The target is a polymer-forming cytoskeletal protein from Caudoviricetes.

Target sequence: MTSIDSYVQEAGTIDDNVNVVDGGSLVLGGMITGTLVVHQGGNATVNGMVSHLHVLSGGSAELAGTCTGTVTNEGNLRVVGVVSGSLTTAEGAHTSIAAGAIVDGRRH

Starting binder sequence: VSFDDLNPRDKLLFYLLENYIRQGLSSPNEFEIFVKLVFKGLKSKGSTMTKEQVKKRLEELMPLVKEMLA

Every structure and outcome here is computed, and none is measured in a binding experiment.

Problem: What does isoleucine in place of Glu30, in the binder's second helix, do to predicted affinity for the target?

Solution: Nothing meaningful; predicted affinity holds steady. Glutamate rests against the target's Met31, and so does isoleucine, which suggests that this contact needs side-chain carbons more than a charge. The parent, meaning the best design so far, remains the starting binder.

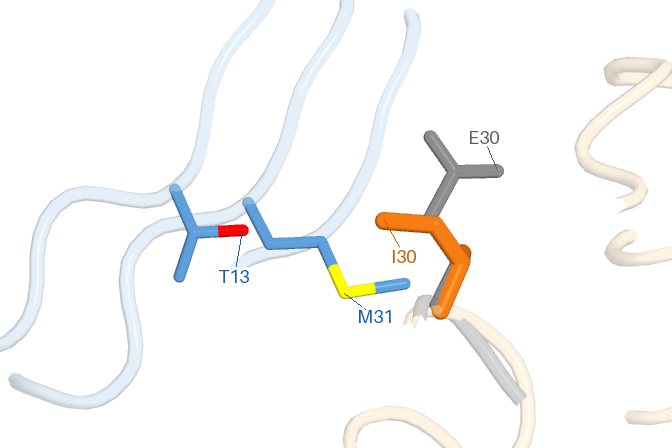
Isoleucine in place of Glu30 near the target's Thr13 and Met31, with the old side chain gray, the new one orange and target residues blue. Each close-up shows one of several predicted models, with close polar atoms joined by dashes; only those that persist from model to model count as bonds in the text.

Problem: How do leucine in place of Tyr20, in the binder's first helix, and tryptophan in place of Leu37, in its second, affect recognition of the target?

Solution: Predicted recognition suffers badly. In the parent, both residues touch the target's Met49, and Leu37 also meets Thr33 and Thr68, with a backbone hydrogen bond to the latter. The variant cannot be placed reliably on the target. Tryptophan may be too bulky here, but either mutation could be responsible, and both are dropped.

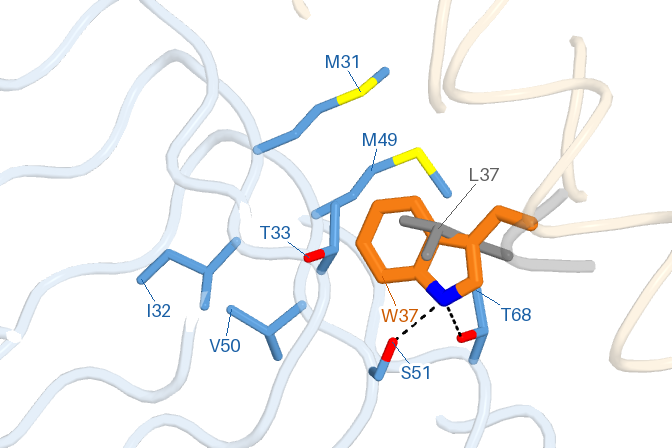
Tryptophan in place of Leu37, with target residues including Thr33, Met49 and Thr68.

Problem: Are aspartate in place of Glu30 and leucine in place of Phe34, both in the binder's second helix, bad news for binding?

Solution: Yes, predicted binding weakens, and the parent stays. Glu30 lies against the target's Met31, and Phe34 against its Met49. Both replacements are smaller and might cover these methionines less well, but the variant's position is too uncertain to show its contacts.

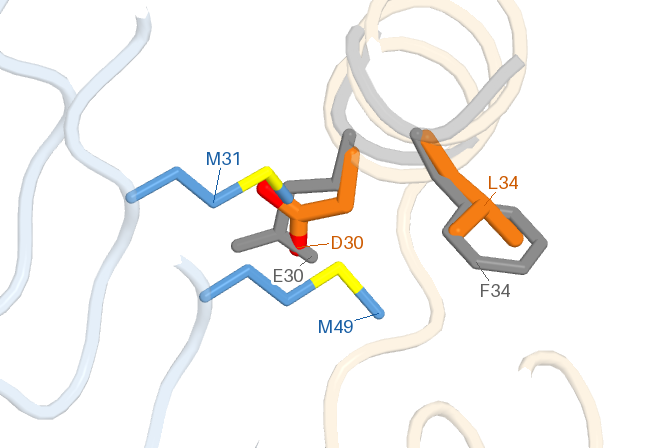
Leucine in place of Phe34 and aspartate in place of Glu30, with the target's Met31 and Met49.

Problem: Is it true that asparagine in place of Tyr15, in the binder's first helix, and methionine in place of Ile33, in its second, leave binding unaffected?

Solution: No, predicted binding drops. Tyrosine leans on the target's Ile102, whereas asparagine finds no lasting partner. Methionine trades the target's Met31 for Asp15 and Thr33, keeping Thr13. The binder's Lys36 gains a salt bridge to Asp15, and its Leu37 reaches Met31 and Val50. Losing the aromatic ring may outweigh these gains, though neither mutation is tested alone. Neither is kept.

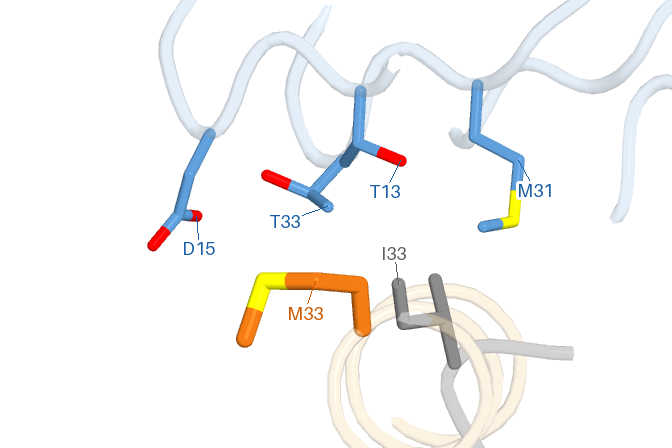
Methionine in place of Ile33, with the target's Thr13, Asp15, Met31 and Thr33.

Problem: Say whether tyrosine in place of the binder's Leu37 hurts or helps binding.

Solution: It hurts predicted binding and is set aside. Leucine fits among the target's Thr33, Met49 and Thr68, but with tyrosine no dependable arrangement of the complex emerges. Since this is the only mutation, a plausible inference is that the site accommodates a broad, rigid ring poorly.

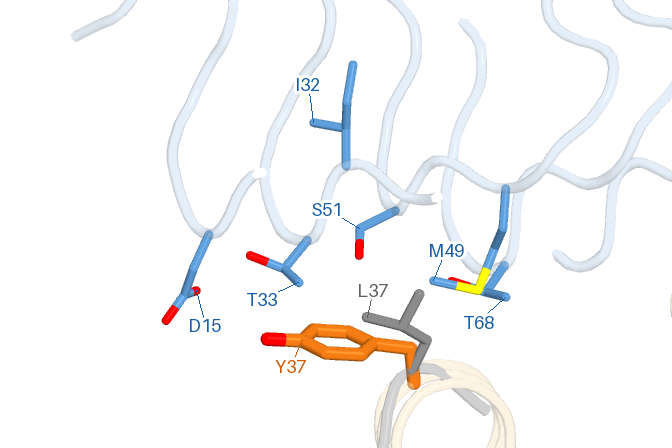
Tyrosine in place of Leu37, with target residues including Thr33, Met49 and Thr68.

Problem: Is binding preserved, improved or reduced with methionine in place of both Phe34 and Leu37 in the binder?

Solution: Predicted binding is improved. Met34 touches the target's Met49, as phenylalanine does. Met37 keeps all of leucine's contacts, including the backbone hydrogen bond to Thr68, and adds the target's Met31, Val50 and Ser51. A long, flexible, nonpolar chain can probably follow this surface more closely. The credit belongs to the pair, and both methionines enter the new parent.

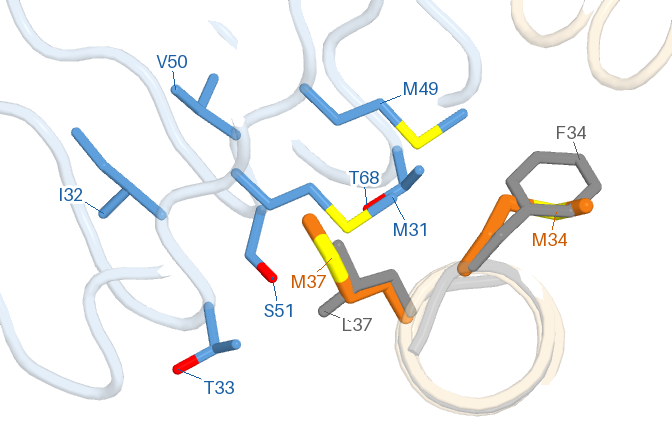
Methionine in place of Leu37 and Phe34, with target residues including Met31, Met49, Val50 and Ser51.

Problem: What does tryptophan in place of the binder's Tyr20 do to affinity?

Solution: Very little; predicted affinity stays about level. Tyrosine sits against the target's Met49, while tryptophan only grazes it. The larger ring seems tolerated without finding anything more to cover, and the parent keeps tyrosine.

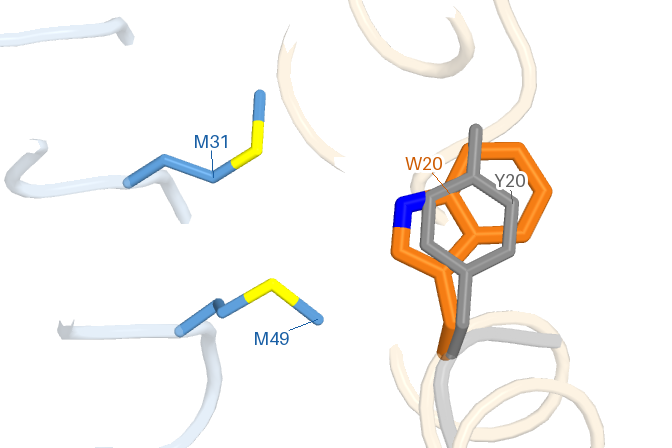
Tryptophan in place of Tyr20, with the target's Met31 and Met49.

Problem: How does alanine in place of the binder's Ile33 affect recognition of the target?

Solution: Predicted recognition suffers. Isoleucine spans the target's Thr13 and Met31, whereas alanine loses the first and scarcely reaches the second. A lone methyl group appears too short to fill this space, so isoleucine stays.

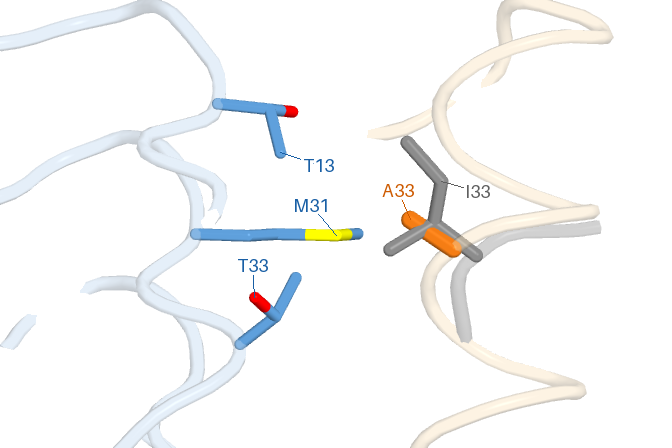
Alanine in place of Ile33, with the target's Thr13, Met31 and Thr33.

Problem: Are serine in place of Asn19, in the binder's first helix, and phenylalanine in place of Leu25, in the following loop, bad news for binding?

Solution: No, they are very good news: predicted binding rises sharply. Leucine touches only the target's Met31, while phenylalanine spreads over Gly29, Gly30, Met31, Gly48 and Met49. Glycines leave the backbone exposed, which may suit a flat ring. Serine keeps asparagine's hydrogen bond to the target's Thr66 but gives up the bond to Gly65 and the contact with Val82. The binder's Gln23 now also bonds to Thr66. The shares of the two mutations are unresolved, and both carry forward.

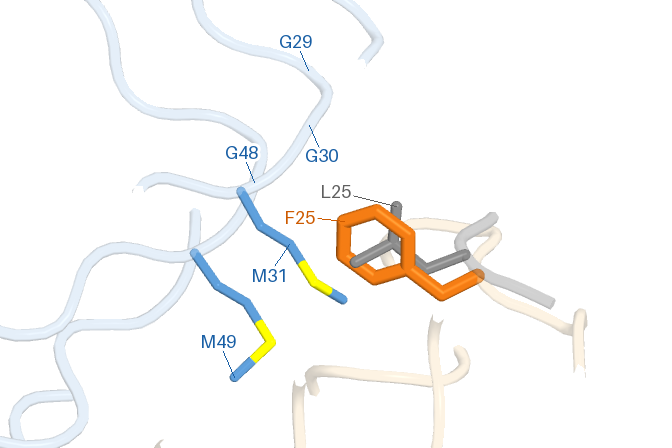
Phenylalanine in place of Leu25, with the target's Gly29, Gly30, Met31, Gly48 and Met49.

Problem: Is it true that threonine in place of Ile33 and phenylalanine in place of Met37 leave the binder's grip on the target unaffected?

Solution: No, predicted binding drops steeply, and both are discarded. Threonine keeps the target's Met31 but loses Thr13. Phenylalanine picks up the target's Ile32 while losing Ser51 and the backbone hydrogen bond to Thr68, and the binder's Phe25 comes away from Met49. This fits the earlier trouble with rings at position 37, although threonine could contribute.

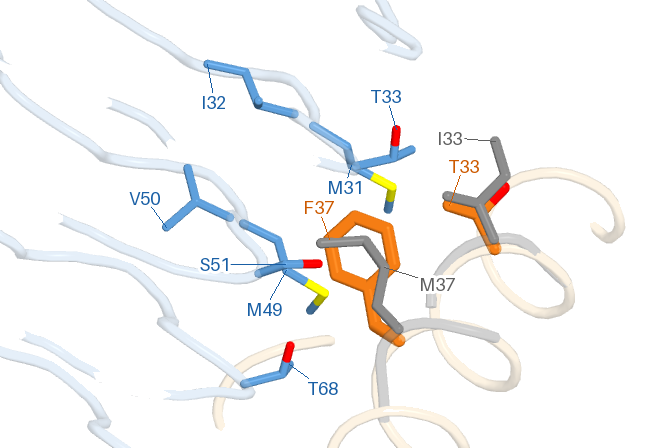
Phenylalanine in place of Met37 and threonine in place of Ile33, with target residues including Met31, Ile32, Ser51 and Thr68.

Problem: Say whether methionine in place of Phe25, together with alanine in place of Glu30, hurts or helps the binder.

Solution: The pair hurts predicted binding. Methionine retains the target's Gly30 and Met31 but not Gly29, Gly48 or Met49, and alanine only brushes Met31. The binder's Tyr20 gains contact with Met49, and its Gln23 bonds to the backbone of Gly48, apparently without making up the loss. Both mutations reduce coverage of one patch, so either may matter. The parent stands.

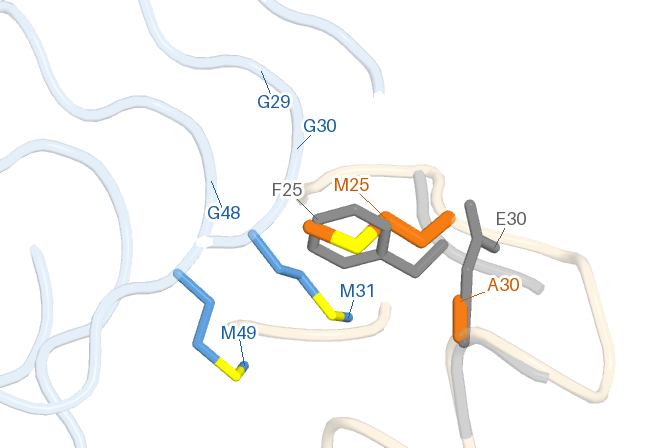
Methionine in place of Phe25 and alanine in place of Glu30, with target residues including Gly30, Met31 and Met49.

Problem: Is binding preserved, improved or reduced with valine in place of Leu12 and aspartate in place of Gln23, both in the binder's first helix?

Solution: Predicted binding is reduced. Leucine rests on the target's Ser84, whereas valine just skims Ser84 and Gly105. Glutamine lies along the target's Asn47 and Gly48 and hydrogen-bonds to Thr66; aspartate loses that bond and makes only faint contacts. Both replacements may simply be too short, and neither is retained.

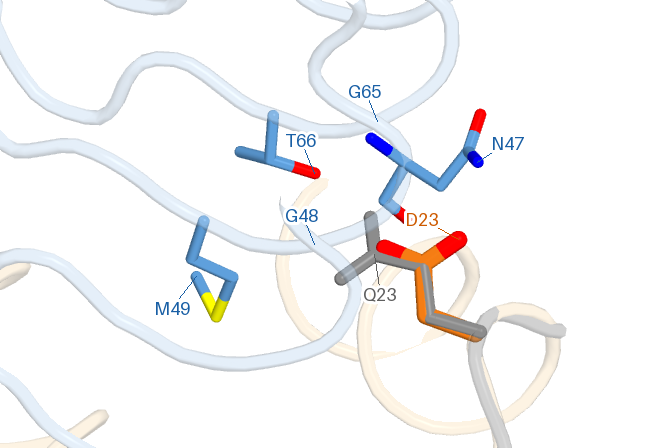
Aspartate in place of Gln23, with target residues including Asn47, Gly48 and Thr66.

Problem: What does lysine in place of Glu52, in the binder's third helix, do to affinity?

Solution: Nothing of note; predicted affinity holds. Neither side chain has a persistent contact with the target, which probably explains why reversing the charge matters so little. The parent is unchanged.

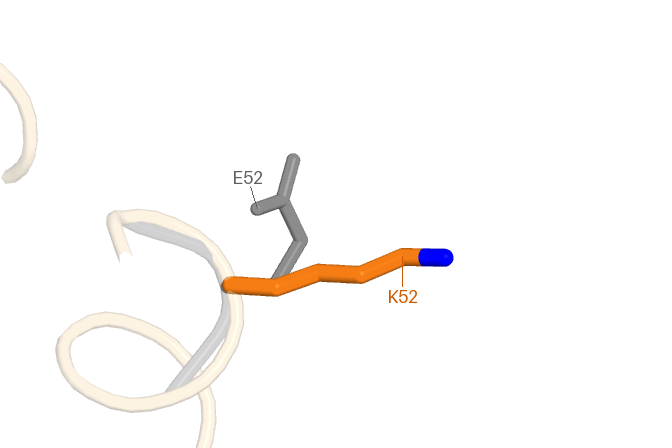
Lysine in place of Glu52, with no target residue near enough to be drawn.

Problem: How does tryptophan in place of the binder's Tyr15 affect recognition of the target?

Solution: Predicted recognition improves. Tyrosine contacts only Ile102, on a target strand, while tryptophan keeps that contact and extends to Gly105 and Arg106. Its double ring likely covers more of the backbone and nonpolar side-chain surface there. This single mutation earns the credit and joins the parent.

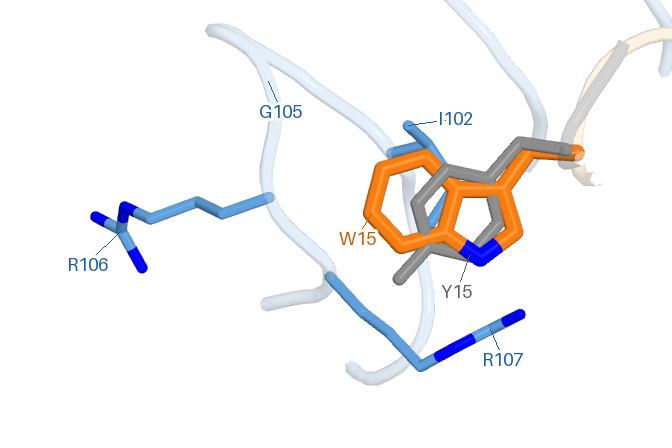
Tryptophan in place of Tyr15, with the target's Ile102, Gly105, Arg106 and Arg107.

Problem: Is glutamate in place of Ser44, in the binder's second helix, bad news for binding?

Solution: No, it is neither good nor bad for predicted binding. Serine has no regular partner, and glutamate reaches far enough to hydrogen-bond to the target's His52. Such a bond may do little more than replace bonds to water. Serine stays.

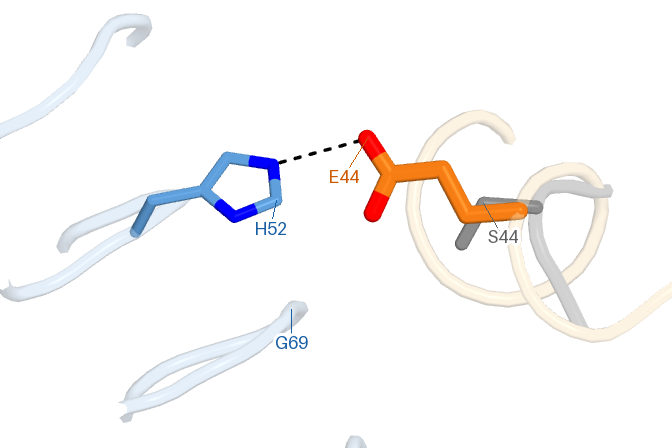
Glutamate in place of Ser44, with the target's His52 and Gly69.

Problem: Is it true that threonine in place of Trp15 and leucine in place of Met37 in the binder leave binding unaffected?

Solution: No, predicted binding falls a long way. Threonine touches the target's Val82 instead of Ile102, Gly105 and Arg106, and leucine loses Val50. The binder's first helix also loses the contacts of Leu16 with Ser84 and Gln23 with Asn47, and the salt bridge from Glu18 to Arg107. New links from the binder's Lys36 to Asp15 and Lys40 to the target's Thr33 backbone do not compensate. Removing the ring may unsettle that helix, but leucine could share the blame. Both are rejected.

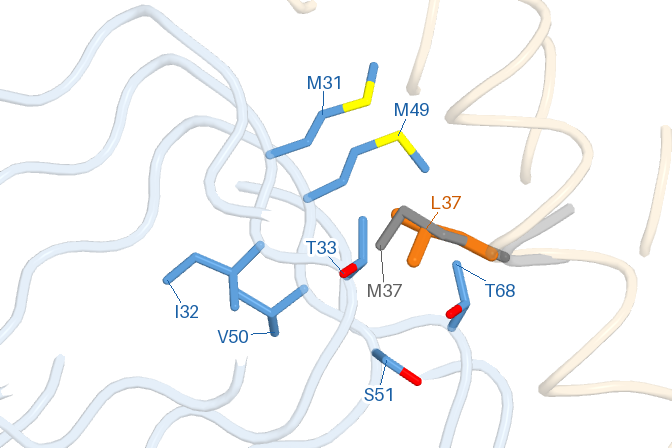
Leucine in place of Met37, with target residues including Thr33, Met49, Val50 and Thr68.

Problem: Say whether threonine in place of Ile33, with glutamate in place of Ser44, hurts or helps the binder.

Solution: Neither; predicted binding is about the same, and the parent stays. Threonine holds the target's Met31 but not Thr13, glutamate again bonds to His52, and the binder's Met37 gains contact with Met31. Since glutamate alone is neutral, threonine seems tolerated, perhaps because it is branched like isoleucine. That points to phenylalanine as the likelier cause of the steep fall in the earlier round with threonine here.

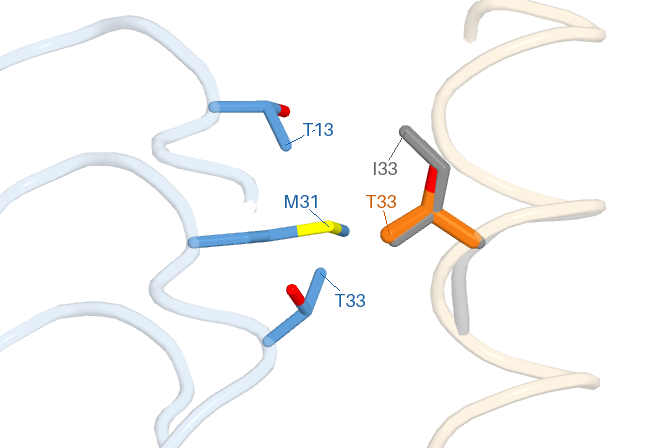
Threonine in place of Ile33, with the target's Thr13, Met31 and Thr33.

Problem: Is binding preserved, improved or reduced with threonine in place of Ile33 and arginine in place of Lys40, both in the binder's second helix?

Solution: Predicted binding is preserved. Threonine once more keeps the target's Met31 and gives up Thr13, suggesting that the latter contact is dispensable. Neither this parent's Lys40 nor the arginine engages the target consistently. The mutations are not carried forward.

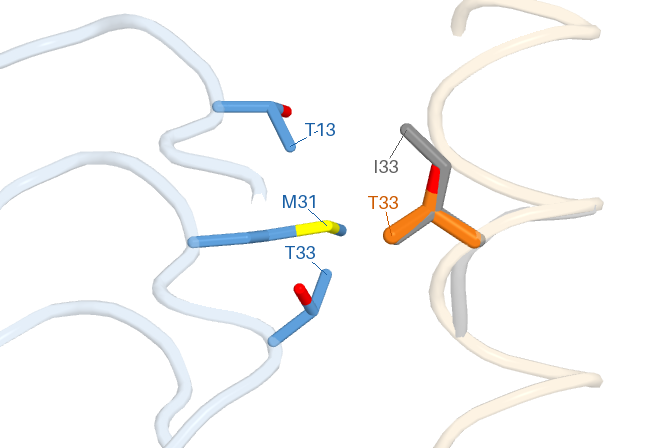
Threonine in place of Ile33, beside the target's Thr13, Met31 and Thr33.

Problem: What does serine in place of the binder's Leu12 do to affinity?

Solution: It lowers predicted affinity greatly, so leucine stays. Leucine lies against the target's Ser84, while serine makes only glancing contact with Ser84 and Gly105. The binder's Trp15 shifts from Gly105 and Arg106 to Arg107, and its Leu16 from Ser84 to Thr66 and Thr68. Leu12 therefore seems to help seat the first helix, a job for which serine is probably too small and polar.

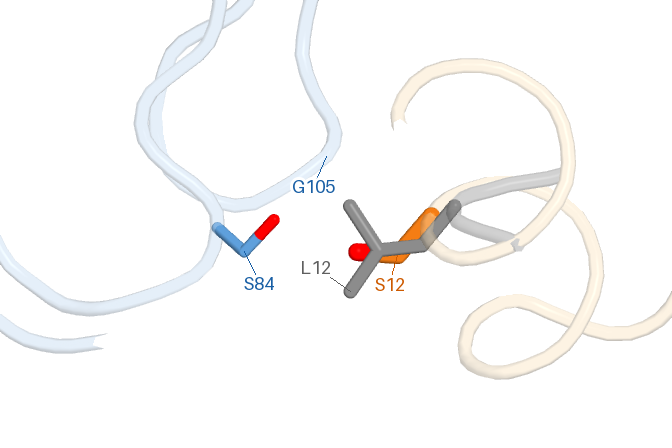
Serine in place of Leu12, with the target's Ser84 and Gly105.

The best design overall carries Trp15, Ser19, Phe25, Met34 and Met37. It is predicted to bind far better than the starting binder, with a confidently modelled interface.

Final binder sequence: VSFDDLNPRDKLLFWLLESYIRQGFSSPNEFEIMVKMVFKGLKSKGSTMTKEQVKKRLEELMPLVKEMLA

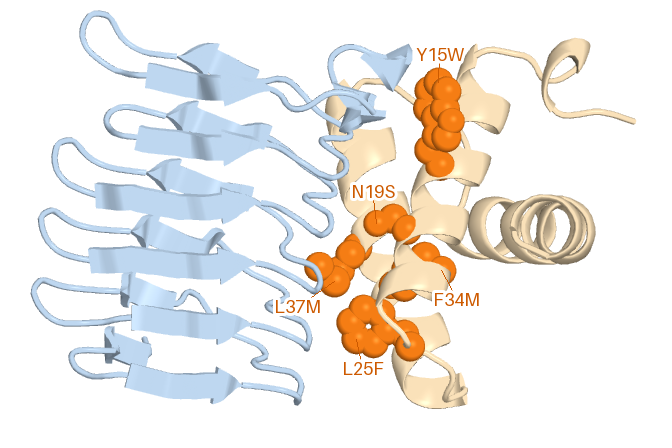
The final complex, with the target pale blue, the binder pale orange and side chains that differ from the start as orange spheres.

The predictions favor broad nonpolar coverage of the target's loops around Met31 and Met49. The binder does best with phenylalanine at 25, over the glycines, and flexible methionines at 34 and 37, although these are introduced in paired mutations. Position 33 accepts isoleucine or threonine, and position 30 glutamate or isoleucine. On the first helix, the predictions favor tryptophan at 15 against the target's Ile102, Gly105 and Arg106, and leucine at 12 against Ser84. Hydrogen bonds from the binder's Ser19 and Gln23 to Thr66, and a salt bridge from its Glu18 to Arg107, accompany this packing.

The predictions weigh against aromatic rings at binder position 37, alanine at 33 and serine at 12. Small polar residues at 15 and aspartate at 23 or 30 also look unpromising, on the weaker evidence of paired mutations. The charged replacements tried at 40, 44 and 52 offer no predicted gain.